# Designing a minibinder against a cytidylate kinase-like protein

The target was a cytidylate kinase-like family protein from Thermoplasmata; the sequence shown may be only one domain of it. Cytidylate kinases transfer a phosphate group onto CMP or dCMP.

The chosen site poses a mixed chemical problem. A greasy strip runs along its helices, positively charged arginines crowd one side, and acidic residues and exposed loop backbone lie close by. A binder has to satisfy all of these at once, with each side chain matched to its own neighborhood. Everything below, structures and outcomes alike, was computed by a model, and nothing was measured in a laboratory.

Target sequence: MSDLIITIGRENGSGGREVGRIVADMLGVKCYDREIVEATARNAGVSVEEVERSEESRRRSPLYFGGIPSSNPMFEEQSETIRSLASNGPCVFVGRCADYVLRDKNNVINVFVTAPMPDRIRRSTSRNGISEADAEERVRRKDAERAEYYRRYTGRIWGSVSNYDISVNTGRIGTENSARLIVEYIDMCRMD

Starting binder sequence: NSSGSLDMYDEDNDQADRDSHMMMMIIVEIKRLKEELAAGGTEETAARIRFLQQMYKDYEAKYQ

The two are predicted to dock like this:
């Protein structure tokens, strides 16, 4: 198995997270979507060896809502974790600007997953139980938030074709066939 | 269903996204406080770390 790293950028409602999981399963590697949180926690020593039965936590003022630092230190910590995981072997990263974070590595395949707006609305209504109008508003808002986050930390235009090695439209072939296509692209990229 | 919650891996799960964001913020703050404690912090610093560790565990338990 080559030591290729796969990054998945995606439009909200395109099925990109599902595509990332399927690609990882097909390659027999880990998929880091929300799993980045756990990896970061281990690296930072967050876990307690013995979990305290802490009634104090139920009574304490929720200072954490007002006192937790800005998102800049969070991006730095996530980036450090992404680089560390990428150095340990092949895996899949979903989002979190991983394409940018790993831009200086030569063994990375950057993927973007898209779908037409009608397909993304239908997926959102089906999975969230909301109206089509609410789903459209949600999808547009989430994409705008991702574009702003991406621009803020990378200086690049989220979803621009020049950022990625391949872009796949799940609206036509679904998430499973999209993942198969990505794996075939990866196979073509492998070196002897 | 033997694996983790579908909510954690559901593409359109806003609550899981918000909780993941909060968990990451908690991790960053715990790391900062541990550095403070090592540099001569107080029992108040240690107590805040324990509070945040429990908060993290509570979030984590939602997505077992």
């Amino acid at each position: 198995m080559s030591d290729l790293i796969i990054t998945i950028g995606r439009e909200n409602g395109s099925g990109g997270r599902e595509v990332g999981r399927i690609v990882a399963d097909m390659l027999g590697v880990k998929c880091y979507d929300r799993e980045i949180v756990e990896a970061t926690a281990r690296n930072a020593g967050v876990s307690v060896e013995e979990v305290e039965r802490s009634e104090e936590s139920r009574r304490r003022s929720p200072l954490y809502f007002g006192g937790i630092p800005s998102s800049n230190p969070m991006f730095e910590e996530q980036s450090e974790t992404i680089r560390s995981l990428a150095s340990n072997g092949p895996c899949v990263f979903v989002g979190r600007c991983a394409d940018y974070v790993l831009r200086d590595k030569n063994n990375v395949i950057n993927v973007f997953v898209t779908a037409p707006m009608p397909d993304r609305i239908r997926r959102s209504t089906s999975r969230n139980g909301i109206s089509e109008a609410d789903a459209e508003e949600r999808v547009r808002r989430k994409d705008a938030e991702r574009a702003e986050y991406y621009r803020r930390y990378t200086g690049r235009i989220w979803g621009s074709v020049s950022n990625y090695d391949i872009s796949v439209n799940t609206g036509r072939i679904g998430t499973e066939n999209s993942a198969r296509l990505i794996v075939e692209y990866i196979d073509m990229c492998r070196m002897d | 269903n033997s694996s983790g919650s579908l909510d954690m891996y559901d593409e359109d799960n806003d609550q899981a996204d918000r909780d993941s964001h909060m968990m990451m913020m908690i991790i960053v703050e715990i790391k900062r406080l541990k550095e403070e404690l090592a540099a001569g912090g107080t029992e108040e610093t240690a107590a805040r770390i324990r509070f945040l560790q429990q908060m993290y565990k509570d979030y984590e338990a939602k997505y077992q």

The starting binder was a 64-residue minibinder with three helices. Its helix 2 lay along the greasy strip, where its Ile27 packed against the target's Val37, Thr40, Ala41 and Val46. Near the start of that helix, its Asp14 and Asp17 formed salt bridges with target residues Arg138, Lys142, Arg17 and Arg34. In each step below, substitutions were made on the best design so far, called the parent.

## Step 1: D7E and R48Y

This step paired D7E, in helix 1 of the binder, with R48Y, in helix 3. Predicted binding was unchanged, so the parent stayed. Asp7 had only grazed the target's Arg34, and Glu7 made no steady contact. Arg48 had brushed Tyr64, whereas Tyr48 packed against Leu63. Both positions probably sat too near the edge of the interface to matter much.

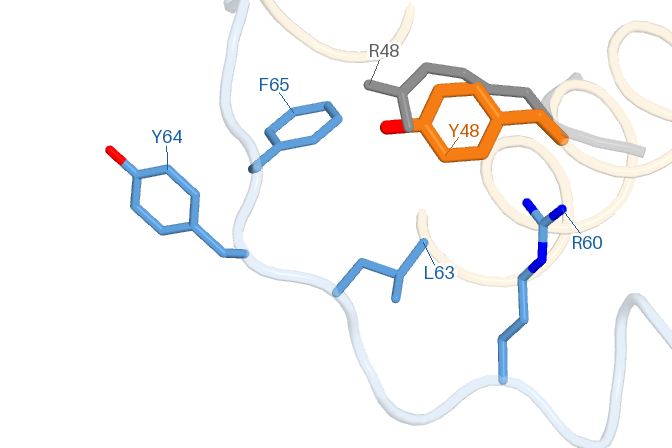
Close-up of R48Y, with the old Arg in gray, the new Tyr in orange and the target's Arg60, Leu63, Tyr64 and Phe65 in blue. Only one of the repeated predictions is pictured each time, with dashes for its possible hydrogen bonds; the discussion ignores those that don't recur across predictions.

## Step 2: M25A

M25A shortened a side chain in the middle of helix 2. Predicted binding was unchanged, and the parent was kept. Met25 had packed on the target's Ile68; Ala25 made only slight contact with Met74. Elsewhere, the binder's Tyr56 gained packing on Val48, while Glu29 lost its packing on Pro69. The long Met side chain seems to have contributed little here.

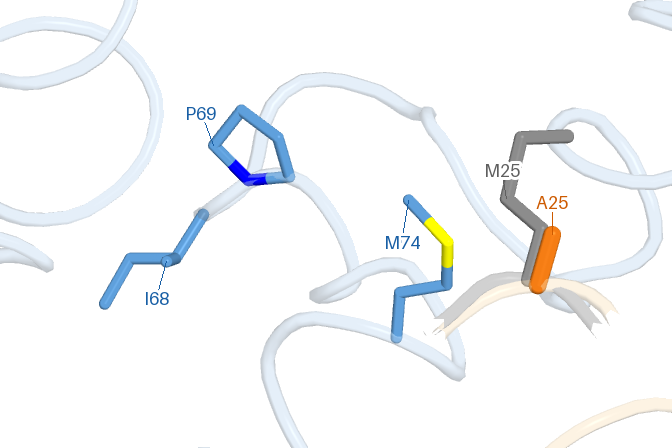
Close-up of M25A, with the target's Ile68, Pro69 and Met74.

## Step 3: E29D and Q54K

Here E29D, in helix 2, was combined with Q54K, in helix 3. The model again left predicted binding unchanged, and the parent did not move. Glu29 had packed on the target's Pro69, which the shorter Asp29 could only skim. Gln54 had lightly touched Val51, and Lys54 held no steady contact. An acid beside a proline has no charge to pair with, which may be why shortening it cost nothing visible.

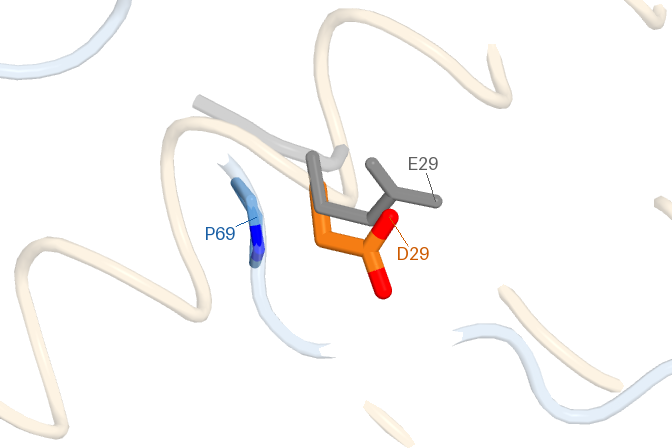
Close-up of E29D, with the target's Pro69.

## Step 4: V28F and M55Y

Two larger aromatic side chains went in together: V28F in helix 2 and M55Y in helix 3. Predicted binding was greatly reduced, and the parent stayed in place. Val28 had packed against the target's Pro73, Met74 and Glu77, while Met55 had no steady contact. With both substitutions present, the model could not place the binder reliably, so the new contacts cannot be read. Phe may be too bulky for the space Val28 filled, but the pair was not separated.

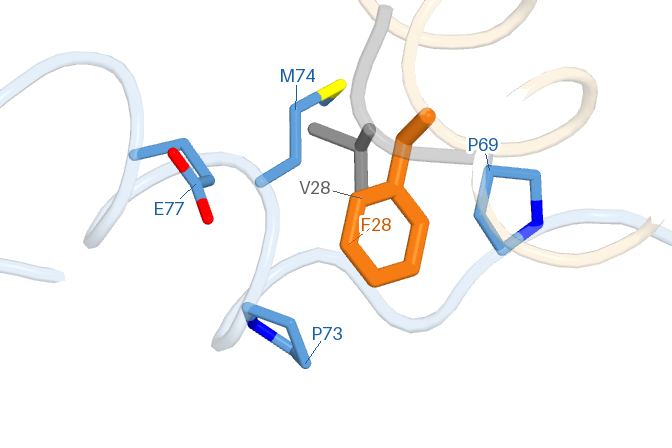
Close-up of V28F, with the target's Pro69, Pro73, Met74 and Glu77.

## Step 5: M8W

M8W changed a single residue in helix 1. Predicted binding was improved, and this design became the new parent. Both Met8 and Trp8 packed on the target's Arg34, and both hydrogen-bonded to it through their own backbone. The likely gain is Trp's broad aromatic face, which suits a flat, positively charged arginine side chain. Nearby, the binder's Asn13 gained a backbone hydrogen bond to Arg34, though Asp12 lost its salt bridge with Arg138.

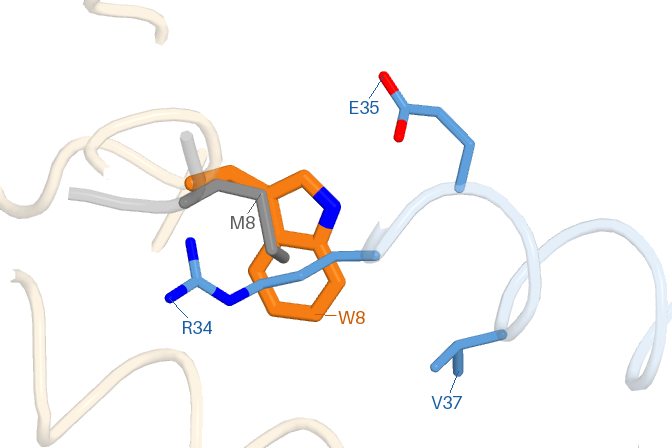
Close-up of M8W, with the target's Arg34, Glu35 and Val37.

## Step 6: A47D

A47D put a negative charge on helix 3. Predicted binding was unchanged, and the Trp8 parent was retained. Ala47 had merely grazed the target's Ser57, whereas Asp47 formed a salt bridge with Arg60. That looks like a gain on paper, but a salt bridge at a watery surface often repays little, because both charges must give up water to form it.

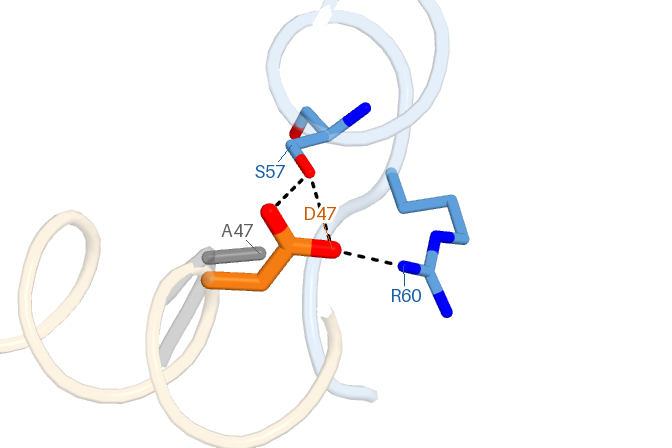
Close-up of A47D, with the target's Ser57 and Arg60.

## Step 7: M25A on the Trp8 parent

The helix 2 substitution M25A was tried again, now beside Trp8. Predicted binding was unchanged once more, leaving the parent as it was. In this parent Met25 packed on the target's Ile68 and Met74; Ala25 packed on Pro69 instead, and Glu29 lost its own packing there. One modest greasy contact had apparently replaced another.

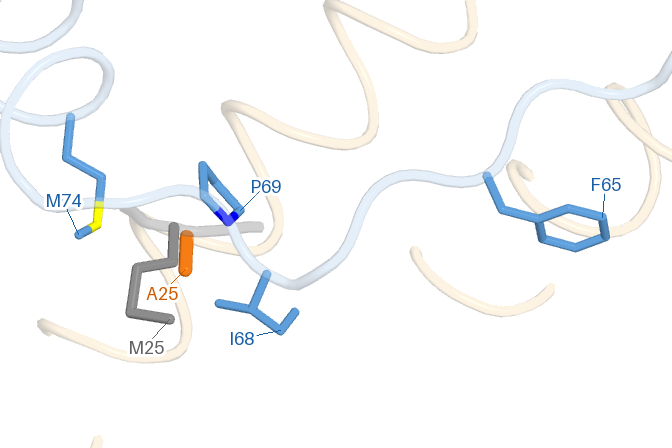
Close-up of M25A, with the target's Phe65, Ile68, Pro69 and Met74.

## Step 8: H21E and K34Q

H21E and K34Q both fell in helix 2, the first near its start and the second further along. Predicted binding was improved, and the double variant became the parent. His21 had packed on the target's Met74, which Glu21 scarcely met. Lys34 and Gln34 both used their side chains to hydrogen-bond to the backbone of Gly45, so that link survived the loss of a positive charge. An acid at position 21 may suit the arginine-rich surroundings, but the step cannot say which substitution helped.

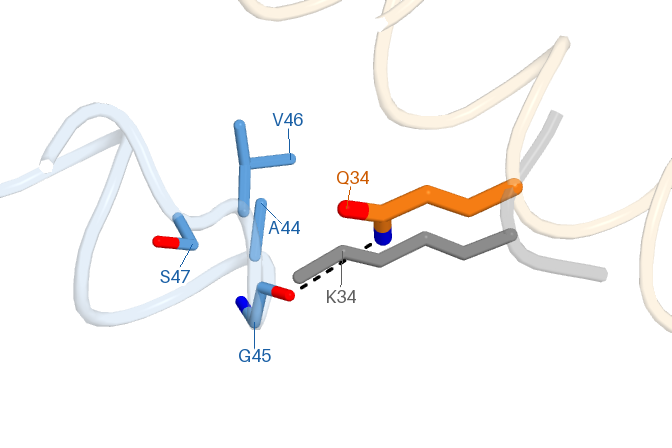
Close-up of K34Q, with the target's Ala44, Gly45, Val46 and Ser47.

## Step 9: L6D and S20V

L6D, near the binder's start, came with S20V in helix 2. Predicted binding was improved, and the parent moved forward again. Position 6 had no steady contact before or after. Ser20 and Val20 both packed on the target's Arg34, while the binder's Trp8 newly packed on Val37. Val may have offered a greasier surface to the carbon chain of Arg34, though L6D could have contributed in ways the contacts do not show.

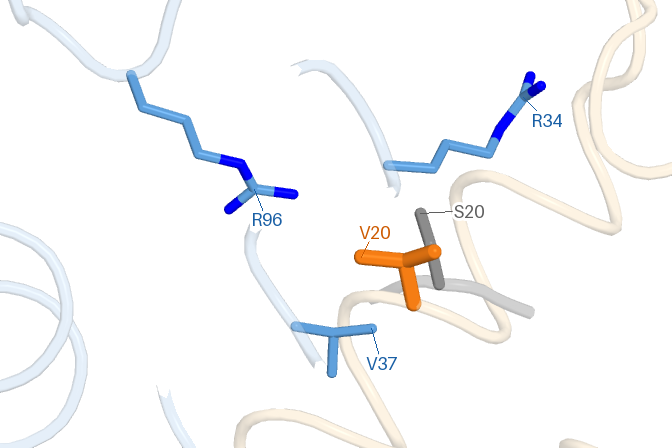
Close-up of S20V, with the target's Arg34, Val37 and Arg96.

## Step 10: Q53E

Q53E exchanged a neutral side chain in helix 3 for an acid of similar size. Predicted binding was greatly reduced, so the parent was not replaced. Gln53 had hydrogen-bonded through its side chain to the backbone of the target's Ser47 and packed on Val51. The model found no dependable placement for the variant. A likely reason is repulsion, since the nearby target loop carries Glu49, Glu50 and Glu52.

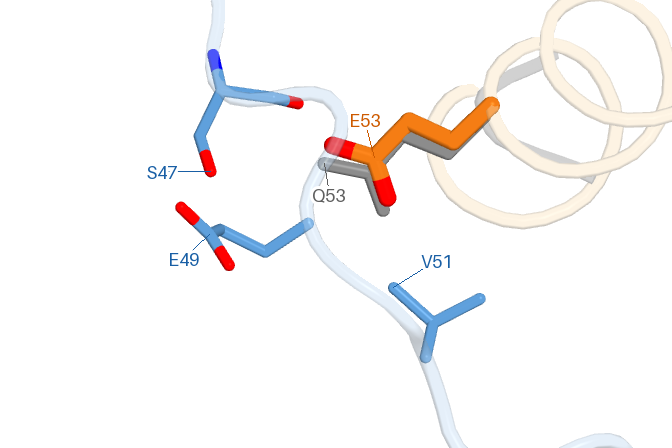
Close-up of Q53E, with the target's Ser47, Glu49 and Val51.

## Step 11: W8M and E21H

This step returned two positions to their starting residues: W8M in helix 1 and E21H in helix 2. Predicted binding was reduced, and the parent stood. Met8 kept its backbone hydrogen bond to the target's Arg34 and its packing there, but lost Trp8's packing on Val37. His21 packed on Met74 but gave up the salt bridge that Glu21 had made with Arg96. Both losses fit the result, and their shares cannot be divided.

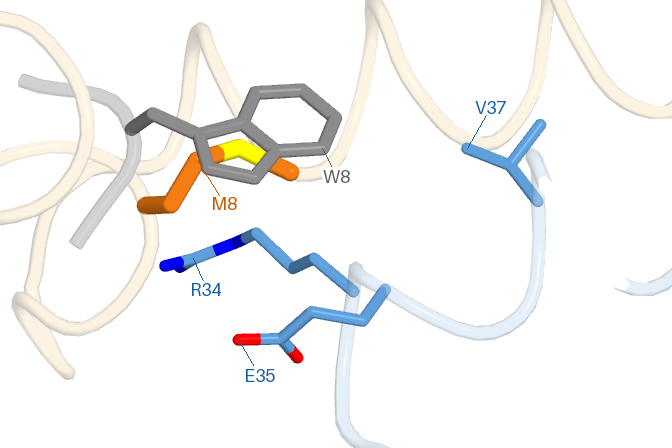
Close-up of W8M, with the target's Arg34, Glu35 and Val37.

## Step 12: M25A on the Val20 parent

M25A returned in helix 2, this time alongside Glu21 and Val20. Predicted binding was unchanged, and the parent remained. Met25's packing on the target's Ile68 and Met74 shrank to a light touch on Met74, while the binder's Met55 gained packing on Phe65. That new contact may have offset the loss.

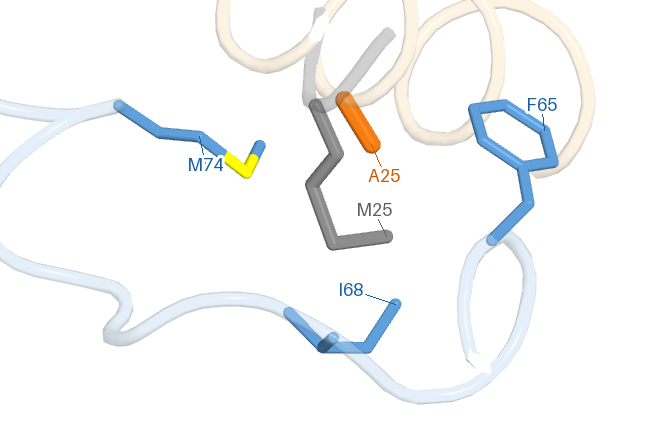
Close-up of M25A, with the target's Phe65, Ile68 and Met74.

## Step 13: E21Q and M25W

E21Q removed a charge from helix 2, and M25W enlarged a side chain one turn further along. Predicted binding was reduced, and the parent was kept. Gln21 lost the salt bridge with the target's Arg96 and made only faint contact with Met74. Trp25 packed on Pro69 and Met74, no longer on Ile68. The lost charge pairing is a plausible cause, but the bulky Trp may share the blame.

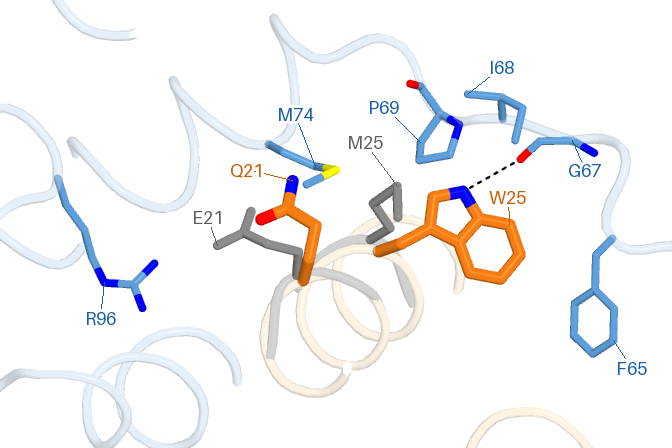
Close-up of M25W and E21Q, with the target's Phe65, Gly67, Ile68, Pro69, Met74 and Arg96.

## Step 14: E11P

E11P altered the loop between helices 1 and 2. Predicted binding was improved, and the Pro11 design became the parent. Glu11 had formed a salt bridge with the target's Arg123 and a side-chain hydrogen bond to the backbone of Glu18, but its negative charge also sat close to Glu18's own. Pro11 gave up those side-chain links, kept the backbone hydrogen bond to Arg17, and packed on Arg17, Glu18 and Arg127. Relief from the clash of like charges probably helped.

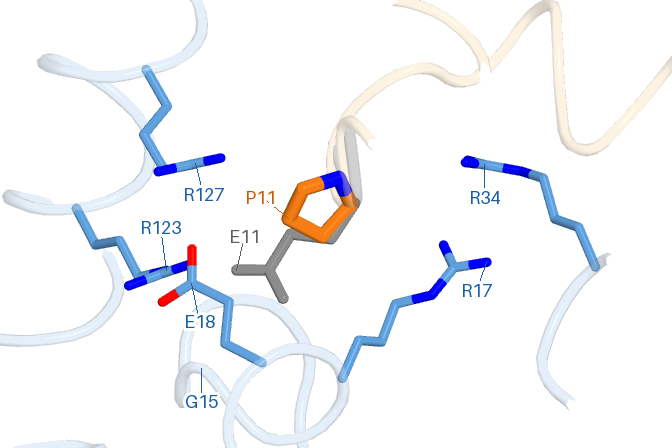
Close-up of E11P, with the target's Gly15, Arg17, Glu18, Arg34, Arg123 and Arg127.

## Step 15: V20I

V20I added a single carbon in helix 2. Predicted binding was greatly reduced, and the parent stayed. Ile20 still packed on the target's Arg34 and even gained packing on Val37. The contacts therefore do not explain the drop; a tight fit around position 20 is possible, but nothing listed shows it.

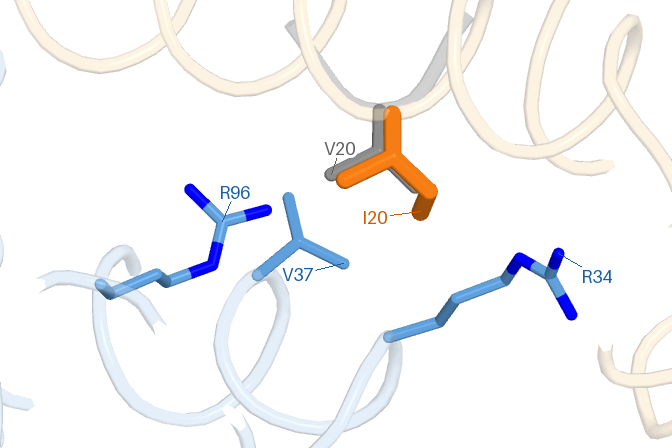
Close-up of V20I, with the target's Arg34, Val37 and Arg96.

## Step 16: I27N

I27N placed a polar side chain at the center of helix 2. Predicted binding was greatly reduced, leaving the parent unchanged. Ile27 had packed on the target's Val37, Thr40, Ala41 and Val46, and with Asn27 the model lost any trustworthy placement of the binder. Burying a polar amide against this greasy strip likely costs more than it returns.

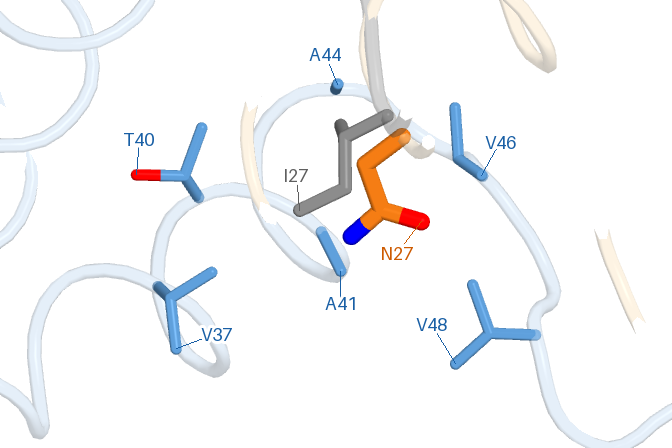
Close-up of I27N, laid onto the earlier design's pose, with the target's Val37, Thr40, Ala41, Ala44, Val46 and Val48.

## Step 17: V28Y and Q54M

V28Y, in helix 2, was joined by Q54M, in helix 3. Predicted binding was greatly reduced, and the parent held. Val28 had packed on the target's Pro73 and Met74, while Gln54 had no steady contact. The variant's placement was again unreliable. As with Phe at this position, the aromatic ring may simply be too large, although another substitution came along both times.

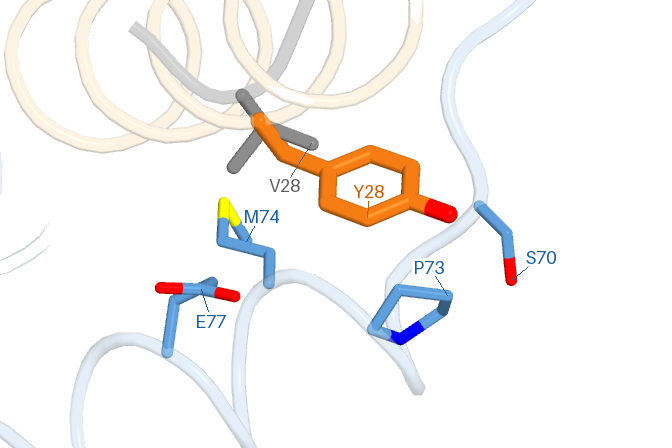
Close-up of V28Y, with the target's Ser70, Pro73, Met74 and Glu77.

## The best design

The Pro11 design from step 14 was the best overall. It carried L6D, M8W, E11P, S20V, H21E and K34Q, and its predicted binding was much improved over the starting binder.

Best design sequence: NSSGSDDWYDPDNDQADRDVEMMMMIIVEIKRLQEELAAGGTEETAARIRFLQQMYKDYEAKYQ

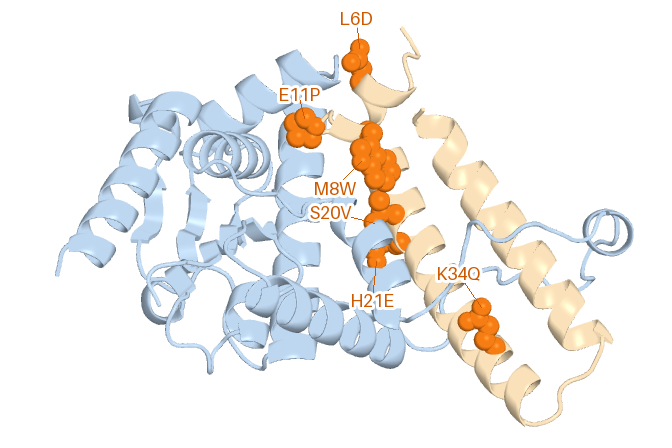
The whole final complex, with the target in pale blue, the binder in pale orange and the side chains that differ from the start as orange spheres.

## What this target wants from a binder

The predictions favored a greasy core on helix 2. Ile27 faced the target's Val37, Thr40, Ala41 and Val46, and a polar Asn there was heavily penalized. Val28, against Pro73 and Met74, appeared to need a compact side chain: both aromatic replacements did badly, though never alone. Position 25 was more forgiving, since Met and Ala were predicted to serve equally well.

Around the target's Arg34, the model favored Trp at position 8. Val at position 20 arrived in an improved pair, but the slightly larger Ile was strongly disfavored. An acid at position 21 could pair with Arg96, and both steps that removed it were predicted to weaken binding, each with a second substitution present. Asp14 and Asp17 also met positive charges, but they were never varied.

Charge had to suit its exact surroundings. Pro11 was favored over an acid beside Glu18, and neutral Gln53 over Glu near the acidic loop. At the edge, a new salt bridge to Arg60 brought no predicted gain. For this target, the predictions favor filling the greasy strip with well-sized side chains, placing acids only where arginines can answer them, and keeping negative charge away from the target's own acids.